# A nanobody against an archaeal winged helix-turn-helix protein

How can one binder satisfy a surface that is both greasy and polar? At this site on a winged helix-turn-helix domain-containing protein from a Thermoproteota archaeon, a helix displays tryptophan, methionine and threonines, while neighbouring loops offer asparagines, a glutamate and backbone groups. A binder must cover the nonpolar parts and compensate any polar group it takes away from water.

Target sequence: MYRSKLQICIEILCALASNGAMNLMWLRTTVELEKTHLIQHLKLLTNHNLVEKQNLGSNNGVYVVTKRGLTVLKVVSPIIKEAHKIQLRDFKAISGVLTVAGY

Starting nanobody: EVQLVESGGGLVQAGGSLRLSCAASGRTSSIRITGWFRQAPGKERTFVARIKSSDGSTYYADSVKGRFTISRDNAKNTVYLQMNSLKPEDTAIYYCAAYALLGPLQSSEYWGQGTQVTVSS

All structures and binding effects here are computed predictions, not experimental measurements. Residues are numbered sequentially along each chain, without an antibody numbering scheme. Each step alters the parent, meaning the best design so far. Replacements are always in the nanobody, and the residues it is said to touch belong to the target.

## CDR1 and CDR2 facing the helix

What does Gly35→Glu do in CDR1, where the glycine only grazes the target's Trp26? The variant is predicted to bind far worse, and no reliable pose emerges. A charged side chain probably fits poorly in the space beside the tryptophan. The parent stays.

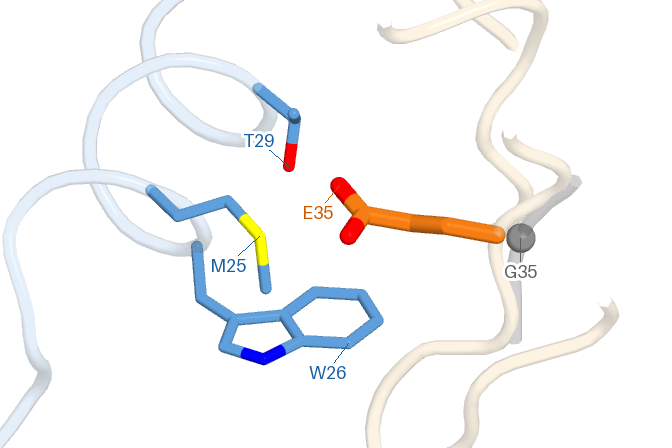
Gly35→Glu overlaid on the parent's pose near target Met25, Trp26 and Thr29, with the old side chain gray, the new one orange and target residues blue, as in every close-up. Throughout, dashed lines are the polar contacts of just the one model drawn; the text goes by what most predictions agree on, which may be fewer bonds.

How do Arg50→Asn in CDR2 and Pro104→Thr in CDR3 fare together? Arg50 packs against Thr29, hydrogen bonds to the Thr29 and Thr30 backbone, and forms a salt bridge with target Glu32; Pro104 brushes Gly20. The pair brings a large predicted loss and leaves the pose uncertain. Short, neutral asparagine cannot form that salt bridge, though the proline's removal may also matter.

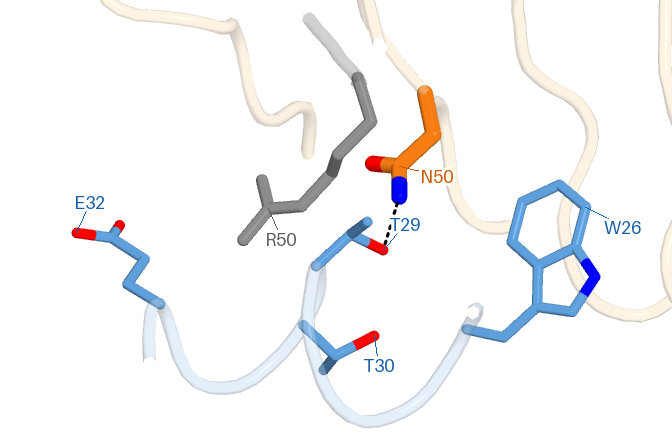
Arg50→Asn beside target Thr29, Thr30 and Glu32.

## CDR3 over Met22 and Trp26

What follows from Tyr99→Ala? The tyrosine lies against Met22 and Trp26 and hydrogen bonds to the Ala21 backbone. The variant underperforms in silico, with no dependable pose. A lone methyl group presumably leaves this nonpolar patch poorly covered.

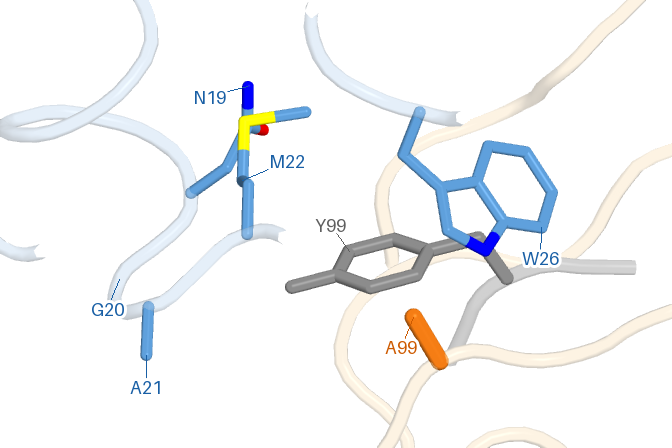
Tyr99→Ala near target Ala21, Met22 and Trp26.

And what of Tyr99→Arg at the same patch, with Ser107→Asn, where the serine just reaches Ala21? This variant is predicted to bind more weakly and cannot be placed confidently. Charge may be unwelcome against methionine and tryptophan, but either replacement could be responsible.

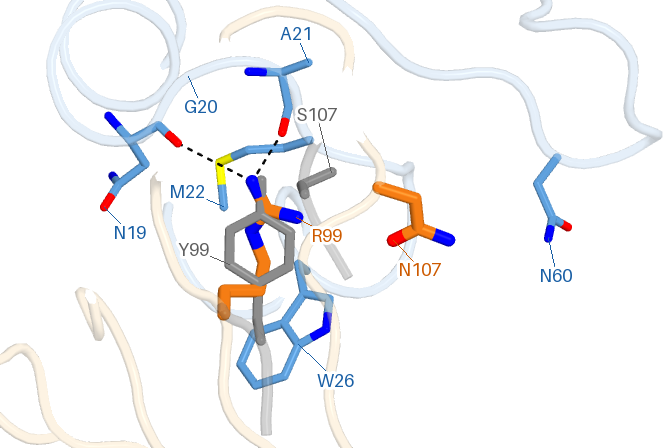
Tyr99→Arg and Ser107→Asn near target Ala21, Met22 and Trp26.

How does Tyr99→Phe, which removes only the hydroxyl, work with Ala98→Val, at a position that skims Trp26? The pair outperforms the parent in silico, and both replacements are carried forward. Phe99 gives up the Ala21 hydrogen bond but packs against Asn19, Met22 and Trp26, while Val98 still makes little contact. The hydrogen bond seems dispensable, although the gain cannot be assigned to either replacement alone.

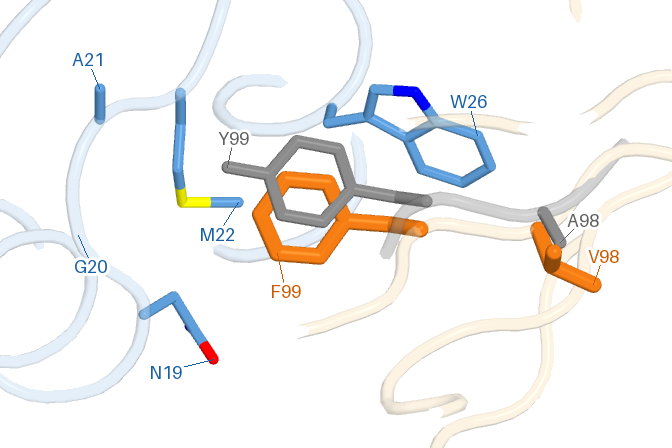
Tyr99→Phe and Ala98→Val near target Asn19, Met22 and Trp26.

## Along the helix and its flanks

What happens with Tyr59→Met in CDR2, where the ring rests on Thr29 and Glu32? The replacement is predicted to destabilize the complex and is dropped. Met59 touches Thr30 and Glu32 but misses Thr29, and the nanobody's Lys52 loses its contact with Thr30. A flat ring may span this surface better than a flexible chain.

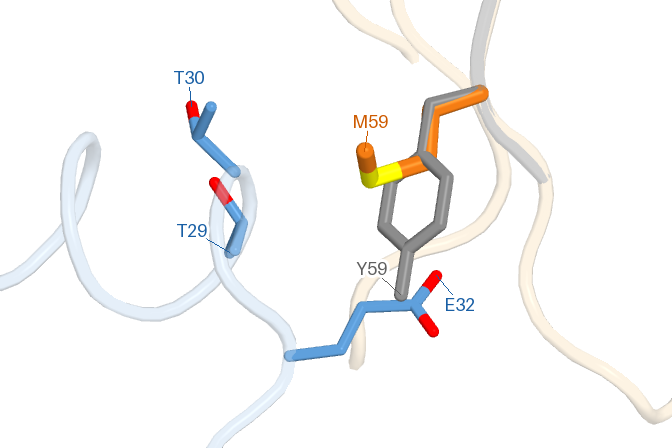
Tyr59→Met by target Thr29, Thr30 and Glu32, with the parent overlaid on the variant's pose.

How does CDR3 respond to Ala97→Met and Phe99→Lys? Both old residues contact Trp26, and Phe99 also covers Asn19 and Met22. The predicted loss is large, and no convincing pose is found. Methionine may crowd the tryptophan, lysine may bring charge into a nonpolar contact, or both.

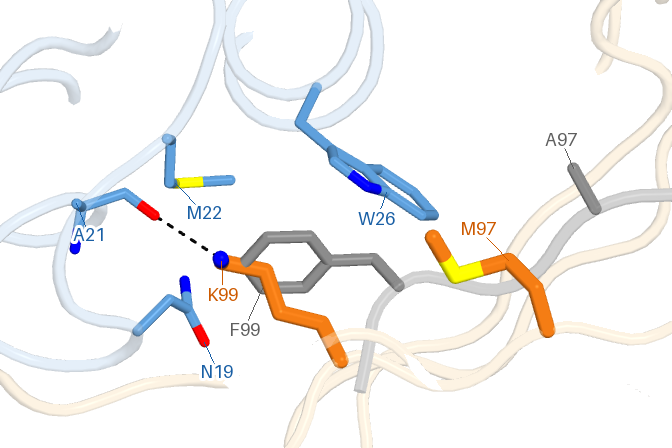
Ala97→Met and Phe99→Lys near target Met22 and Trp26.

What about Ile33→Gly in CDR1 with Phe99→Val, replacing two residues that lean on Trp26? The variant is predicted to bind much more weakly, and its position is unresolved. Both replacements remove nonpolar bulk, so together they probably leave the tryptophan underpacked.

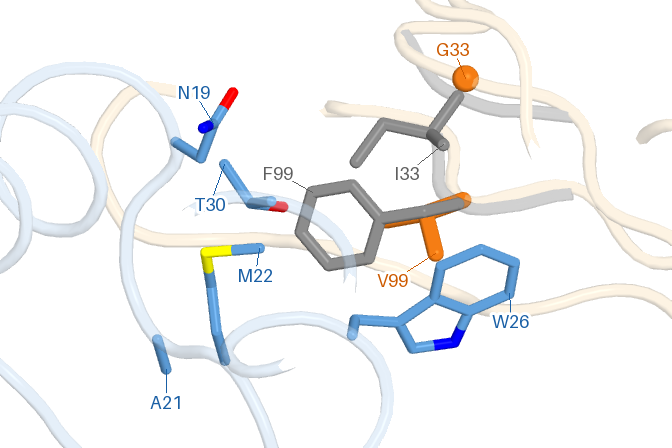
Ile33→Gly and Phe99→Val overlaid on the parent's pose near target Met22 and Trp26.

What results from combining Arg50→Asn with Glu109→Tyr in CDR3? In this parent, Arg50 binds the Thr29 backbone and Glu32, while Glu109 packs against Trp26 and hydrogen bonds to it. The variant underperforms badly in silico, without a trustworthy pose. Two polar anchors are altered at once. Arg50→Asn has now featured in two large losses, which casts suspicion on it without isolating it.

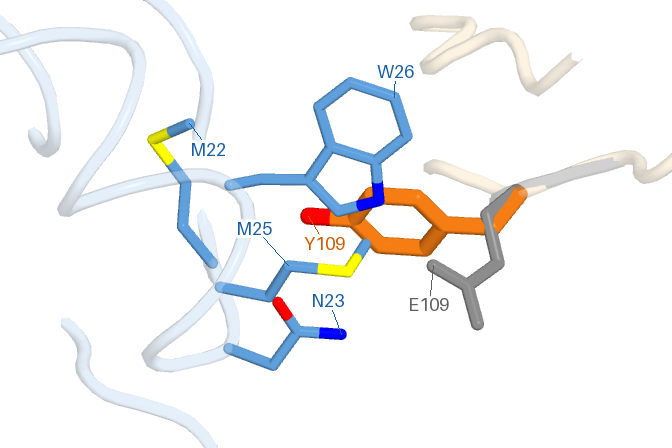
Glu109→Tyr overlaid on the parent's pose near target Asn23, Met25 and Trp26.

What is the effect of Lys52→Met in CDR2, where the lysine lies against Thr30? The variant is predicted to bind better and becomes the parent. Met52 makes no persistent target contact, while the nanobody's Glu109 gains a hydrogen bond to Asn23. Removing an unpaired charge from the interface edge may help, but the local contacts do not explain the gain.

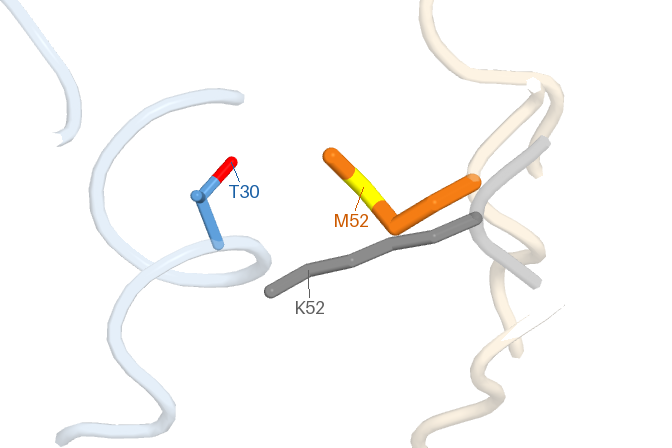
Lys52→Met beside target Thr30.

## CDR3 and the loop before the helix

What does Phe99→Leu do where the ring meets Asn19, Met22 and Trp26? It is predicted to stabilize the complex and is kept. Leu99 retains Met22 and Trp26 but releases Asn19, as does the nanobody's Leu101. Meanwhile, its Arg32 reaches Asn19, Met52 meets Thr30, and Leu105 forms a backbone-to-backbone hydrogen bond with Ala21. Leucine seems large enough to cover the patch, yet compact enough to let the surrounding loops settle.

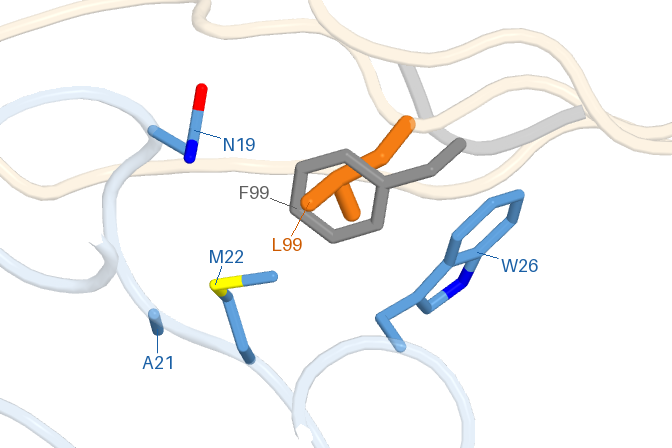
Phe99→Leu near target Asn19, Met22 and Trp26.

What happens when Glu109→Arg reverses the charge of a residue that hydrogen bonds to Asn23 and Trp26 and packs against the latter? The result is a predicted loss. Arg109 still lies against Trp26, but both hydrogen bonds vanish. The likely reason is that a carboxylate can accept bonds from indole and amide NH groups, whereas arginine's side chain is a donor.

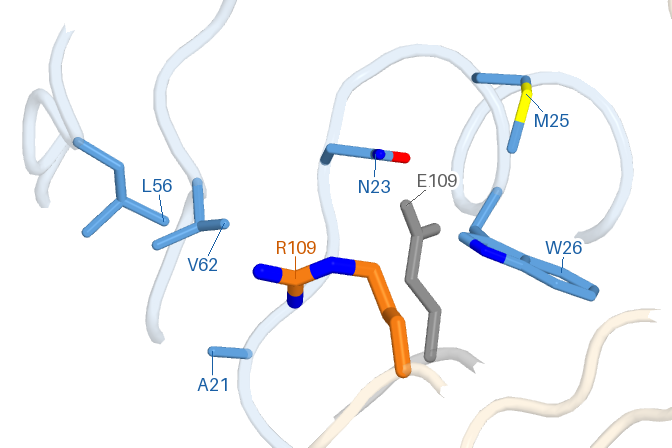
Glu109→Arg near target Asn23, Met25 and Trp26.

How does Ser107→Thr fare, given that the serine now contacts Gly20 and hydrogen bonds to the Ala21 backbone? Predicted binding is essentially unchanged, so the parent keeps its serine. Thr107 preserves both interactions and adds packing on Ala21, and the nanobody's Arg50 regains packing on Thr29. The shared hydroxyl appears to do the work; extra contacts need not improve a design.

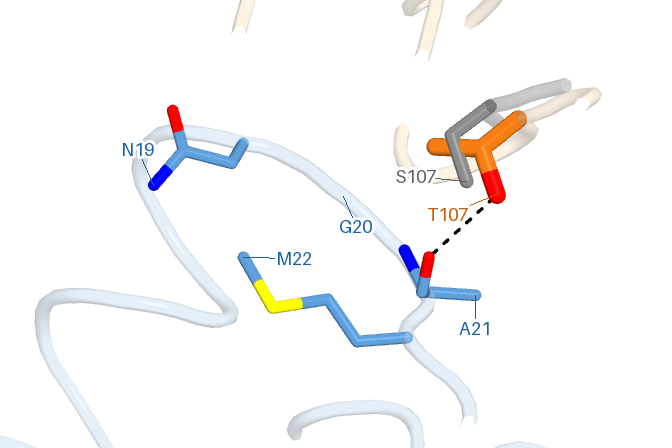
Ser107→Thr beside target Gly20 and Ala21.

## Around Asn19 and the edges of the site

What comes of Arg32→Lys and Ile33→Asp in CDR1? Both old residues contact Asn19, and Ile33 also touches Trp26. The variant is predicted to bind far worse, with no credible pose. Lysine preserves the positive charge, so aspartate against the tryptophan is the likelier cause, although neither is tested alone.

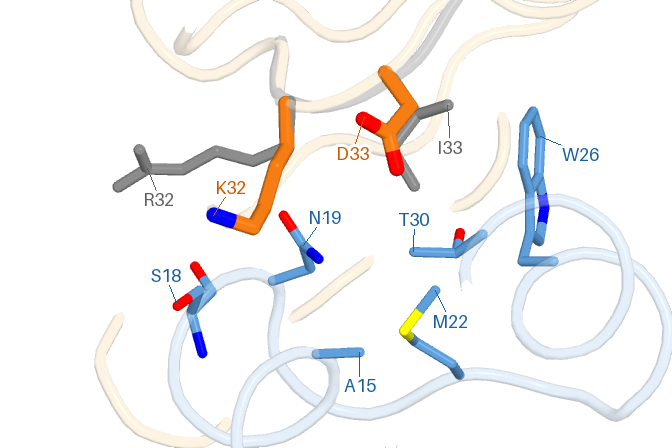
Arg32→Lys and Ile33→Asp overlaid on the parent's pose near target Asn19 and Trp26.

How do Arg32→Tyr and Leu101→Met perform? The arginine rests on Asn19, while the CDR3 leucine only grazes Ser18, Asn19 and Gly20. The pair is predicted to destabilize the complex greatly, leaving its arrangement in doubt. These modest contacts do not account for so large a loss; a change in loop shape is possible.

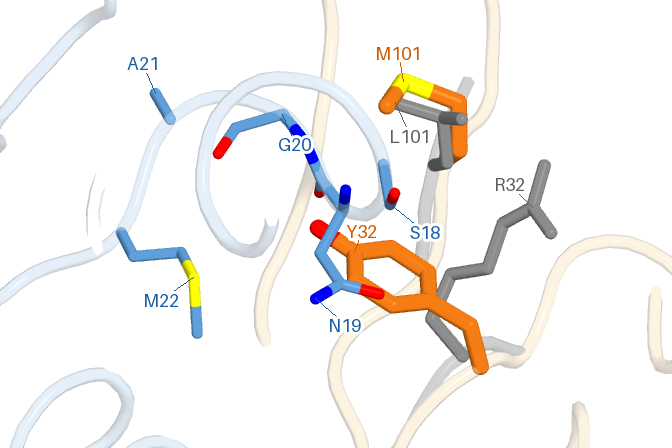
Arg32→Tyr and Leu101→Met overlaid on the parent's pose near target Ser18, Asn19 and Gly20.

What about Tyr59→Thr with the reversal Val98→Ala? Tyr59 spans Thr29 and Glu32, whereas Val98 hardly meets Trp26. The variant underperforms the parent in silico. Thr59 hydrogen bonds to Glu32 but loses Thr29, the nanobody's Arg50 loses its bond to the Thr30 backbone, and Ala98 remains marginal. As with methionine at 59, losing the ring's coverage may be costly, though the reversal could contribute.

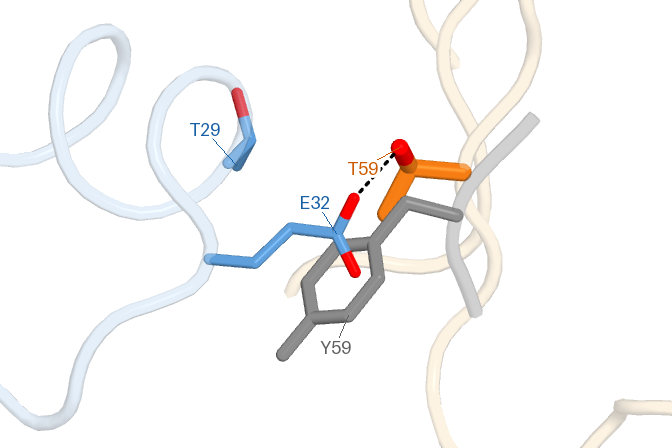
Tyr59→Thr beside target Thr29 and Glu32.

What does Ile33→Phe do where isoleucine packs against Asn19 and Trp26? The variant is predicted to bind much more weakly. Phe33 keeps both contacts and adds Met22 and Thr30, but the nanobody's Arg32 loses Asn19, Met52 loses Thr30, and Arg50 loses its Thr30 backbone bond. The larger ring seems to make its own contacts by displacing its neighbours.

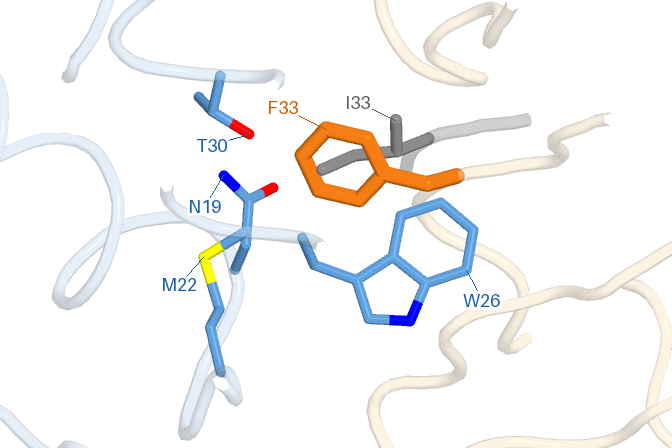
Ile33→Phe among target Asn19, Met22, Trp26 and Thr30.

How does Ser107→Asn behave alone, replacing the serine that contacts Gly20 and the Ala21 backbone? It brings a large predicted loss. Asn107 hydrogen bonds to the backbone of both Asn19 and Ala21, yet the nanobody's Leu105 loses its Ala21 backbone bond and its packing on Val65. Unlike threonine, the longer amide probably pushes this stretch of CDR3 out of position. It may also have contributed to the earlier loss alongside Tyr99→Arg.

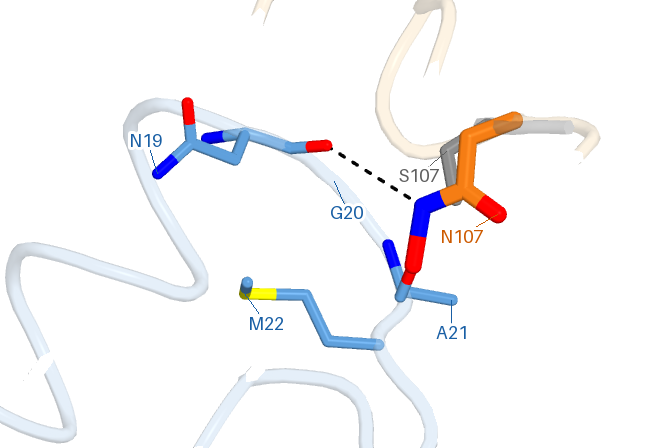
Ser107→Asn near target Asn19, Gly20 and Ala21.

What follows from Arg32→Phe and Leu101→Phe, at the Asn19 contact and the light touch on Ser18 through Gly20? The variant is predicted to bind far worse and yields no reliable pose. Two rings may be too bulky for this polar edge. Every replacement of Arg32 has come with a partner, so its own importance remains uncertain.

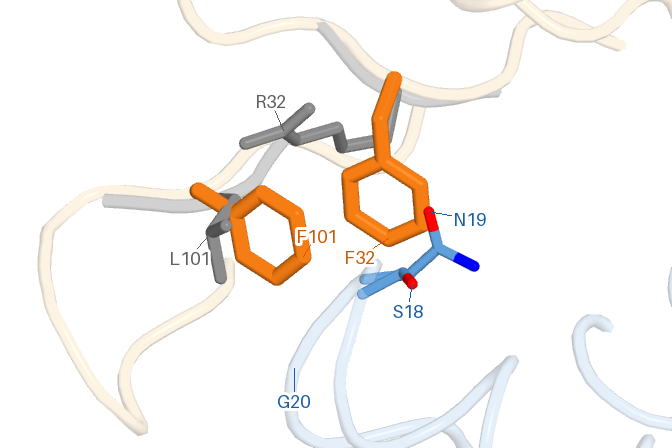
Arg32→Phe and Leu101→Phe overlaid on the parent's pose near target Ser18, Asn19 and Gly20.

## The interface as a whole

The best design carries Lys52→Met, Ala98→Val and Tyr99→Leu, the last reached through phenylalanine. It outperforms the starting nanobody in silico by a wide margin, and its interface is modelled with confidence.

Final nanobody: EVQLVESGGGLVQAGGSLRLSCAASGRTSSIRITGWFRQAPGKERTFVARIMSSDGSTYYADSVKGRFTISRDNAKNTVYLQMNSLKPEDTAIYYCAVLALLGPLQSSEYWGQGTQVTVSS

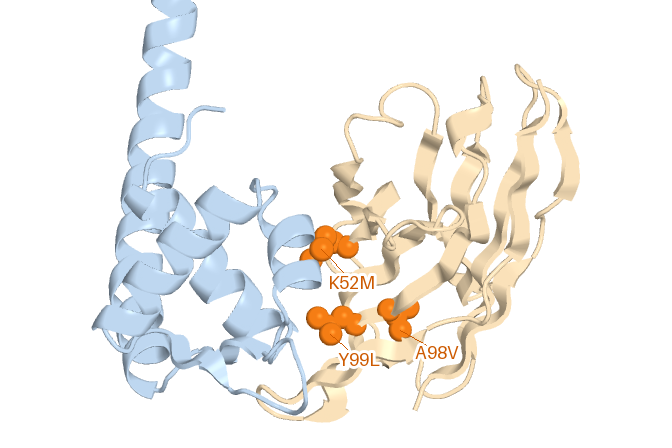
The final complex, with the target pale blue, the nanobody pale orange and side chains that differ from the start as orange spheres.

The predictions favor a fitted nonpolar cover for the target's Met22 and Trp26. Leucine does best among the residues tried at nanobody position 99, while Ile33 and small Ala97 flank the tryptophan, and Gly35 leaves it room. Framework residues Phe37, Phe47 and Trp111 extend the cover across Met25, Trp26 and Thr29, though none is varied here.

Around this core, the predictions favor precisely matched polar groups: Arg50 for the Thr29 and Thr30 backbone and target Glu32, an acceptor such as Glu109 for Asn23 and Trp26, and serine or threonine at 107 for the Ala21 backbone. That small residue appears to let Leu105 bond with Ala21 and pack against Val64 and Val65. At the edges, they favor tyrosine at 59, methionine over lysine at 52, and leaving Arg32 against Asn19.

They disfavor charge at 33, 35 or 99, very small side chains at 33 or 99, a positive charge at 109, and added bulk at 33 or 107 that gains local contacts at its neighbours' expense. Some of these cautions rest on paired replacements and are correspondingly less certain.